Mutating a nanobody against a Spo0A C-terminal domain-containing protein

The target was a sporulation initiation factor Spo0A C-terminal domain-containing protein from Eubacteriales.

Target sequence: MEKSERIIRTIIGAEKANTHALALSVEVMADLLFRQKIPMDDIYVGSDVYPVVAKRSGKSLTAATRQIERTANLCLDALHSPLAKQYIGRTISARPTPRMLIIYLAFYVHFDKPFFEVIQEHPSLLF

Starting nanobody, numbered sequentially like the target: QVQLQESGGGLVQAGGSLRLSCAVSGSIFRRLAFGWYRQAPGKQREFVASIYAGGFTDYRDSVKGRFTISRDNAKNTVYLQMNSLKPEDTAVYYCNAILYLSRDTVDYETYWGQGTQVTVSS

Predicted complex (target, then binder):
């Protein structure tokens, strides 16, 4: 089981959702951010993430999008105070979009540190 | 306001090659996803190839290995290199662009060129 999928299952509980599409989204996002070095603000989920996941998972774009965002919302529902500090690096005051969740998880998968800890140490990663 | 202008079509013998170009107006070229579609007389328009802003490409199965889509951000131009052409590739080829309205959503606007004729003779 891929690291991204293990983390997602830990957050939401393994039996509640199909986690594969969100896990692929996290892996695609990490590749864009950290291998391809594309600035965060230049990444569009409809253009750069969801179509790739759809192709790799053998699903229509509509089906892949629906599954990714449903599972992302399950993660967001489960990310109360202790888990949000662990995986994101602070408590959630305004609900993140599915895109921002995918980014937070991509940072955690890549650095083994939550997003807000990483950017505090390396603010250039925001650009 | 995205405008697309195709060029490079023409008549070619089977087994030959053509390169289609799609010149794109506007400062937002880098944000766009692009595709090539084709339509033969009496048939529905069909997908040929796409290239996303991040460089991911996809192809209709019947053209894989023969056609290559590419983009040149410096020239604001999208290309379709067509090799090993067959008579069944004869069609009007259309350049298509998709502008996503938000980083967070799949909502988009779509833009089409006027088309360029490709004719492959036996």
């Amino acid at each position: 089981m891929e690291k991204s999928e293990r983390i997602i299952r830990t957050i939401i509980g393994a039996e509640k959702a199909n986690t594969h599409a969100l896990a692929l989204s996290v892996e695609v996002m990490a590749d864009l951010l950290f291998r391809q070095k594309i600035p965060m603000d230049d990444i569009y989920v409809g253009s750069d993430v969801y179509p790739v996941v759809a192709k790799r998972s053998g699903k229509s774009l509509t089906a892949a999008t629906r599954q990714i965002e449903r599972t992302a919302n399950l993660c967001l529902d489960a990310l109360h105070s202790p888990l949000a500090k662990q995986y994101i690096g602070r408590t959630i005051s305004a609900r993140p979009t599915p895109r921002m969740l995918i980014i937070y998880l991509a940072f955690y998968v890549h650095f083994d540190k939550p997003f807000f800890e990483v950017i505090q140490e390396h603010p250039s990663l925001l650009f | 306001q995205v405008q697309l202008q195709e060029s490079g079509g023409g008549l070619v013998q089977a087994g030959g090659s053509l390169r289609l170009s799609c010149a794109v107006s506007g400062s937002i070229f880098r944000r766009l996803a692009f595709g090539w579609y084709r339509q033969a007389p009496g048939k529905q328009r069909e997908f040929v190839a796409s290239i996303y802003a991040g460089g991911f490409t996809d192809y209709r199965d019947s053209v894989k290995g023969r056609f290559t889509i590419s983009r040149d951000n410096a020239k604001n131009t999208v290309y379709l290199q067509m090799n090993s052409l067959k008579p069944e590739d004869t069609a009007v080829y259309y350049c298509n662009a998709i502008l996503y309205l938000s980083r967070d959503t799949v909502d988009y606007e779509t833009y089409w060129g006027q088309g360029t004729q490709v004719t492959v003779s036996s």

All structures and binding effects here came from computation, not from measurement.

The first variant, R30S, replaced a CDR1 arginine that only grazed the target's D42. It scored level with the starting design, which remained the running best. The serine made no lasting contact, suggesting that the arginine's brush with an acidic residue had been worth little.

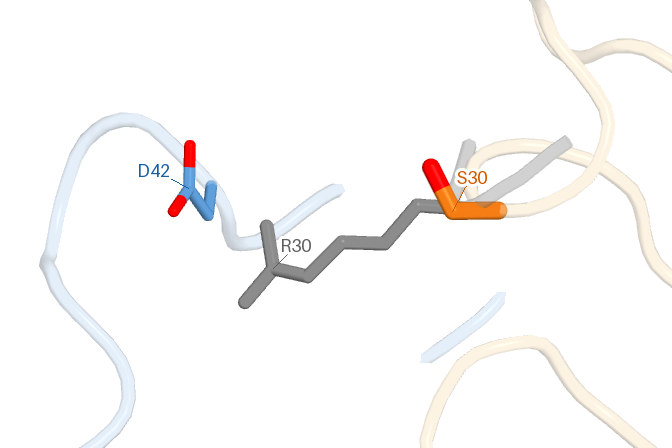
R30S near the target's D42, with the old side chain in gray, the new one in orange and target residues in blue. In every panel, a dashed line is a polar contact in that particular model; the text counts only contacts that most of the models share.

D58R reversed the charge of a CDR2 aspartate that lay against the target's K55 and formed a salt bridge with it. Computed binding went down, and the mutation was dropped. No reliable pose emerged, but repulsion between the arginine and that lysine was a plausible cause.

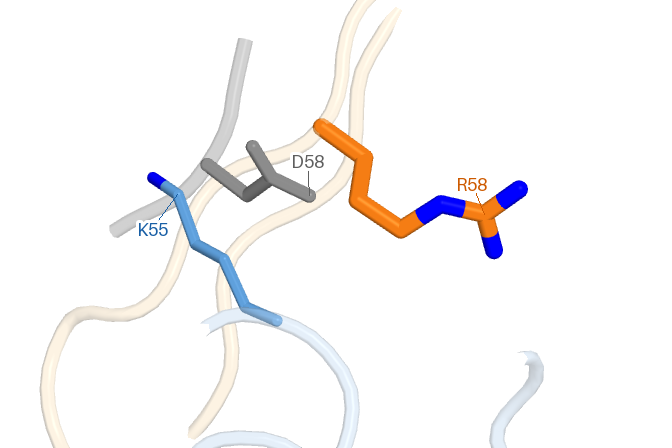
D58R beside the target's K55.

Also in CDR2, F56V shrank a phenylalanine that rested on the target's V52 and K55. Computed binding held steady, so the running best stood. The valine still reached V52. The binder's D58 lost its salt bridge, but its T57 gained a backbone hydrogen bond to K55 and its framework K64 no longer sat near that like charge. These shifts may have offset one another.

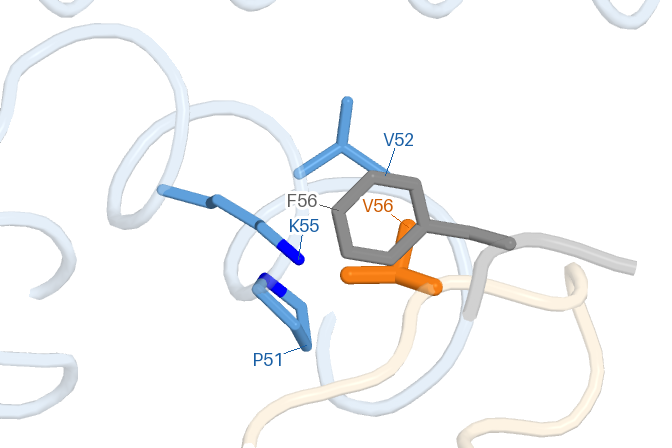
F56V with the target's P51, V52 and K55.

E109Y changed a CDR3 glutamate that had no consistent contact with the target. The variant scored below the running best and was set aside. Its placement was uncertain, and the contacts did not explain the loss.

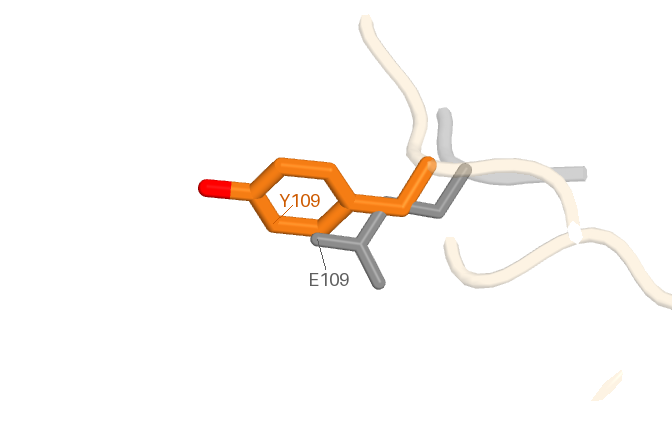
E109Y, with no target residue close enough to be drawn.

A33I enlarged a CDR1 alanine that made no regular target contact, while D58A removed the aspartate paired with the target's K55. Computed binding fell steeply, and both were discarded. There was no dependable pose to inspect. The branched isoleucine may have crowded its surroundings, or the loss of a polar partner for K55 may have mattered, but the two effects could not be separated.

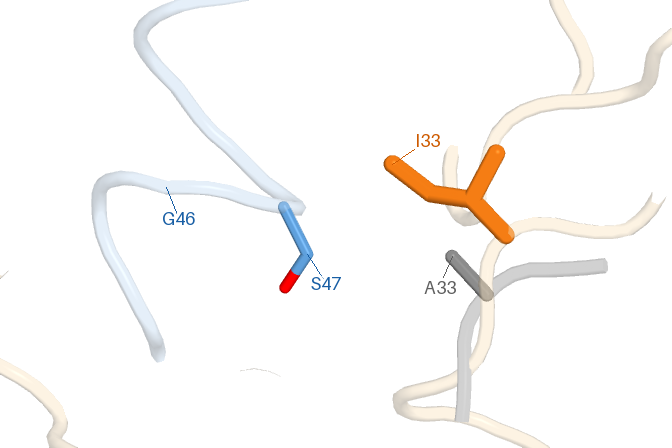
A33I near the target's G46 and S47.

R30V put a small hydrophobic residue in place of the arginine that skimmed the target's D42. The variant scored about the same as the running best and was not kept. Like serine, valine found no steady partner, so position 30 appeared peripheral.

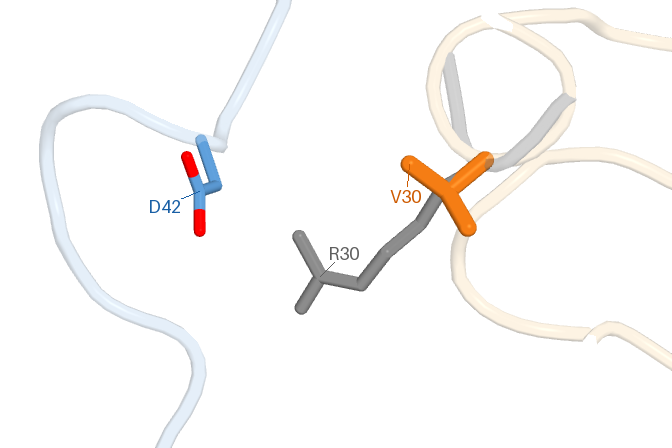
R30V near the target's D42.

F56W enlarged the ring lying on the target's V52 and K55. Alongside it, D104E lengthened a CDR3 aspartate that hydrogen-bonded to the target's T97 and packed against T97 and R99. The pair scored below the running best and was dropped, with no trustworthy pose. Glutamate kept the charge but could have overshot T97, or tryptophan could have been too bulky.

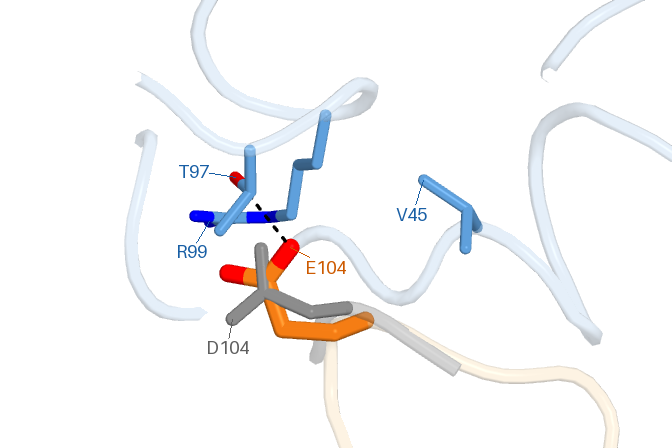
D104E with the target's V45, T97 and R99.

Two CDR2 rings became charged residues in Y52R and F56D. The tyrosine had covered the target's S47 and P51, and the phenylalanine its V52 and K55. Computed binding hardly moved, and the running best stayed. The arginine still leaned on P51, the aspartate had no stable contact, and the binder's K64 was no longer near K55. Neither ring seemed indispensable.

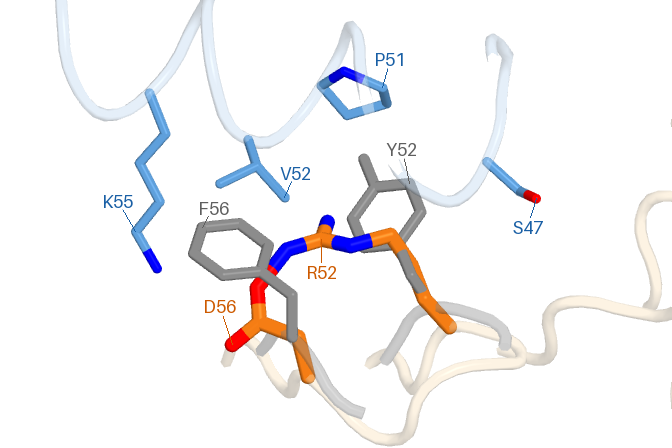
Y52R and F56D with the target's S47, P51, V52 and K55.

F56Y added a hydroxyl to the ring on the target's V52 and K55, and D104F replaced the aspartate at the target's T97 and R99. This variant scored far below the running best and was abandoned without a credible pose. Phenylalanine could neither hydrogen-bond to T97 nor complement the charge of R99. Since position 56 had tolerated valine and aspartate, position 104 was the likelier culprit, although it was never changed alone.

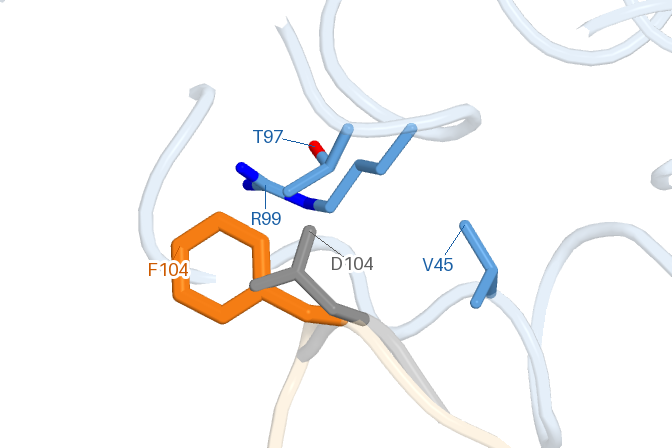
D104F with the target's V45, T97 and R99.

Y52F removed the hydroxyl from the tyrosine resting on the target's S47 and P51. Computed binding was essentially unchanged, and tyrosine was retained. The phenylalanine covered the same residues, so the hydroxyl had probably added little.

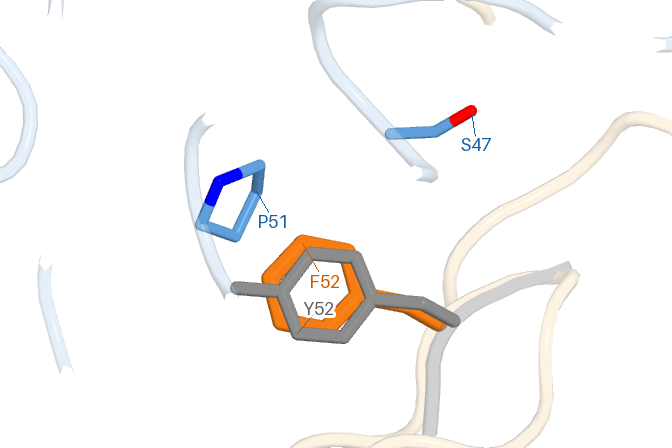
Y52F against the target's S47 and P51.

Y52G removed that side chain altogether, while V106I enlarged a CDR3 valine packed against the target's Y50 and T65. The variant scored on a par with the running best and was not adopted. The glycine only brushed the target's S47 and D48, and the binder's F56 came off K55. The isoleucine lay against the target's G46, L61 and T65, which may have compensated, or position 52 may simply have mattered little.

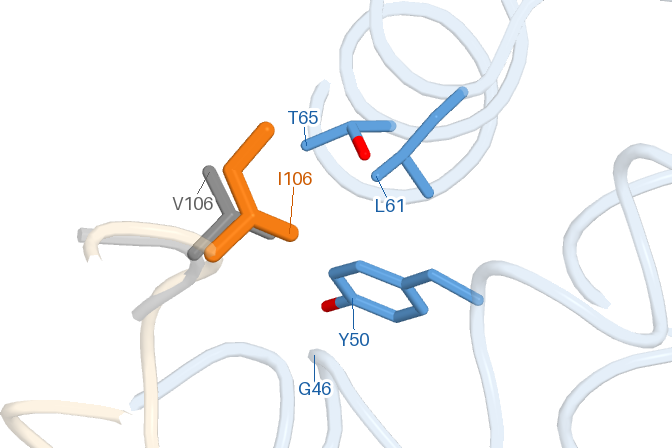
V106I with the target's G46, Y50, L61 and T65.

R103I replaced a CDR3 arginine that packed against the target's D41, Y44 and R99, despite sharing the charge of R99. It also hydrogen-bonded to the backbone of D41, and its own backbone paired with that of the target's V45. Computed binding dropped sharply, so arginine stayed. The variant had no reliable pose. A short, branched, nonpolar side chain presumably could not reproduce the arginine's reach or hydrogen bonding, and this single mutation marked R103 as a likely anchor.

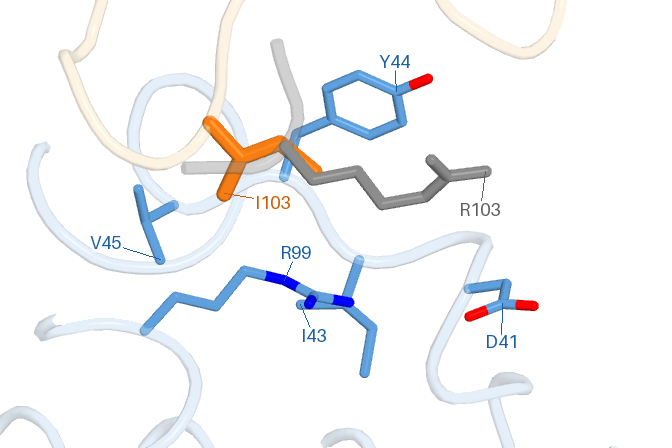
R103I laid onto the earlier design's pose, with the target's D41, I43, Y44, V45 and R99.

A33S and V106T each introduced a hydroxyl, one at the CDR1 alanine with no regular contact and the other at the valine on the target's Y50 and T65. Computed binding went up, and this variant became the running best. The serine lightly touched the target's S47, while the threonine kept Y50 but lost T65. Small polar groups may have suited these hydroxyl-rich surroundings, but no new hydrogen bond to the target explained the gain, and neither mutation could be credited alone.

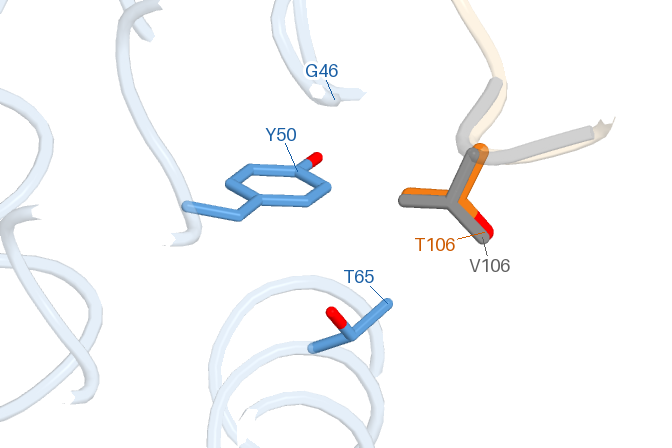
V106T with the target's G46, Y50 and T65.

On that background, G54R gave a long, positive side chain to a CDR2 glycine whose backbone had hydrogen-bonded to the target's D48. The variant scored far above the running best and replaced it. The arginine packed on the target's I38 and D48, formed a salt bridge with D48 and hydrogen-bonded to the backbone of D42. Nearby, the binder's F56 gained contact with the target's P51 and its T57 made a backbone hydrogen bond to K55. Its D58 packed less on that lysine, and its K64 was no longer close. The arginine probably filled an unused site, with its hydrocarbon stem against I38 and its charge among oxygen atoms.

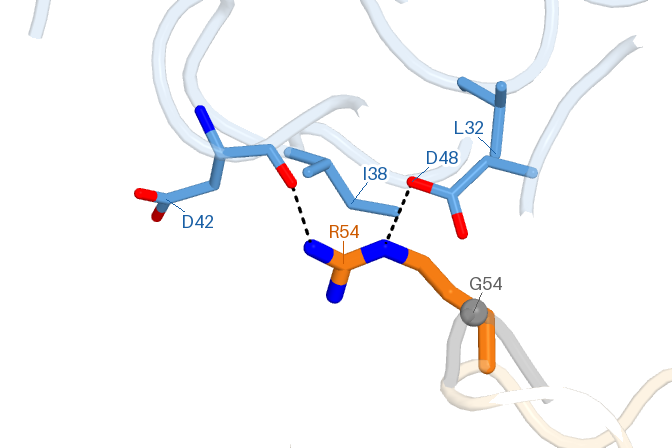
G54R with the target's L32, I38, D42 and D48.

D58N neutralized the aspartate salt-bridged to the target's K55. Computed binding stayed about where it was, and aspartate was kept. The asparagine hydrogen-bonded to K55 instead, suggesting that a polar partner sufficed without a negative charge.

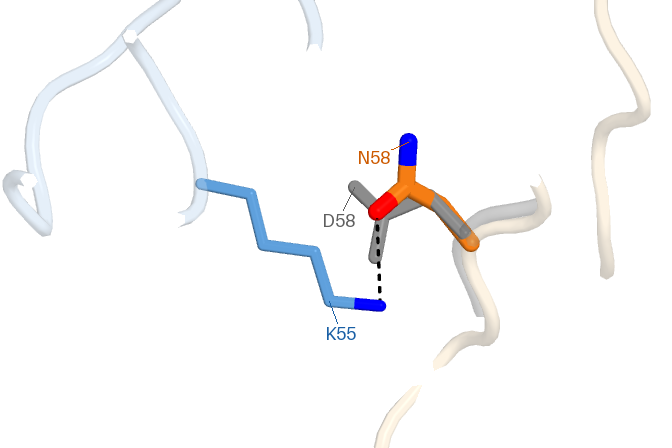
D58N beside the target's K55.

A53S, R54K, T105S and Y108S came together. In CDR2, A53 had just touched the target's D48, and R54 had engaged its I38, D42 and D48. In CDR3, T105 had skimmed the target's V45 and G46, while Y108 had no steady contact. The variant scored above the running best and took its place. S53 hydrogen-bonded to D48, K54 preserved the arginine's interactions, and the CDR3 serines added no contacts. The binder's T57 lost its bond to the target's K55, and its K64 was again near that lysine. The extra hydrogen bond to D48 was a reasonable explanation for the gain, but no variant isolated it.

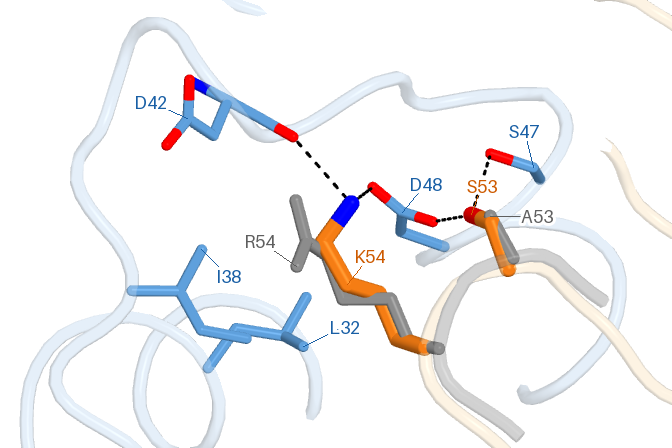
R54K and A53S with the target's L32, I38, D42, S47 and D48.

Another variant combined K54T, D58E, Y100R and T106V. The lysine had engaged the target's I38, D42 and D48, and the aspartate had paired with K55. In CDR3, the tyrosine had lain on the target's G46 and S47 and hydrogen-bonded to the G46 backbone, while the threonine had packed on Y50. Computed binding went down a long way, and none of these was kept. T54 retained only packing on D48, E58 lost K55, and V106 made just glancing contacts. R100 preserved the tyrosine's interactions and added the target's Y44, while the binder's Y52 and F56 slipped off S47 and P51, respectively. Losing the long cation at 54 probably contributed, given the effect of G54R, although the blame could not be apportioned.

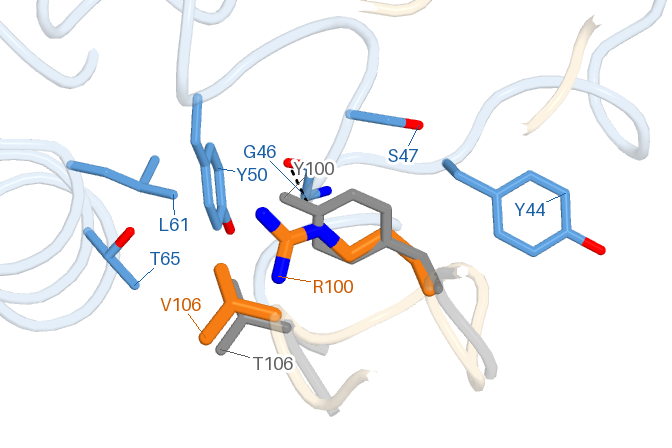
Y100R and T106V with the target's Y44, G46, S47, Y50, L61 and T65.

The best design overall carried A33S, A53S, G54K, T105S, V106T and Y108S. Its computed binding was far above that of the start, and its interface was predicted with confidence.

Final nanobody: QVQLQESGGGLVQAGGSLRLSCAVSGSIFRRLSFGWYRQAPGKQREFVASIYSKGFTDYRDSVKGRFTISRDNAKNTVYLQMNSLKPEDTAVYYCNAILYLSRDSTDSETYWGQGTQVTVSS

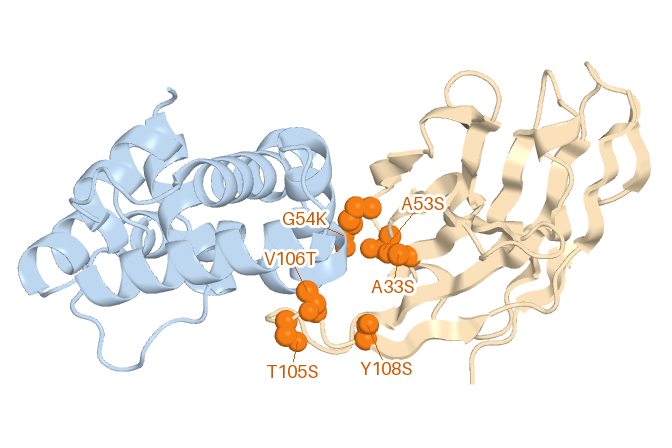
The final complex, with the target in pale blue, the binder in pale orange and the side chains that differ from the start as orange spheres.

The predictions favored a binder that gripped this target with both CDR2 and CDR3. The clearest evidence supported a long, positive residue at binder position 54, reaching the target's I38, D42 and D48, and arginine at 103, lying along its D41, Y44 and V45. Less directly, they favored aspartate at 104 for the target's T97 and R99, serine at 53 for D48, and small hydroxyl-bearing residues at 33 and 106. Aspartate or asparagine at 58 suited the target's K55. The binder's Y100 on G46 and S47, and its R31 on Y44, were part of the final interface but were never tested alone. Binder positions 30, 52 and 56 tolerated considerable change.

The predictions argued against arginine at binder position 58, isoleucine at 103 and, for reasons the contacts left unclear, tyrosine at 109. With less certainty, because these came with other mutations, they also disfavored shortening the side chain at 54 and adding bulk at 33 or 104.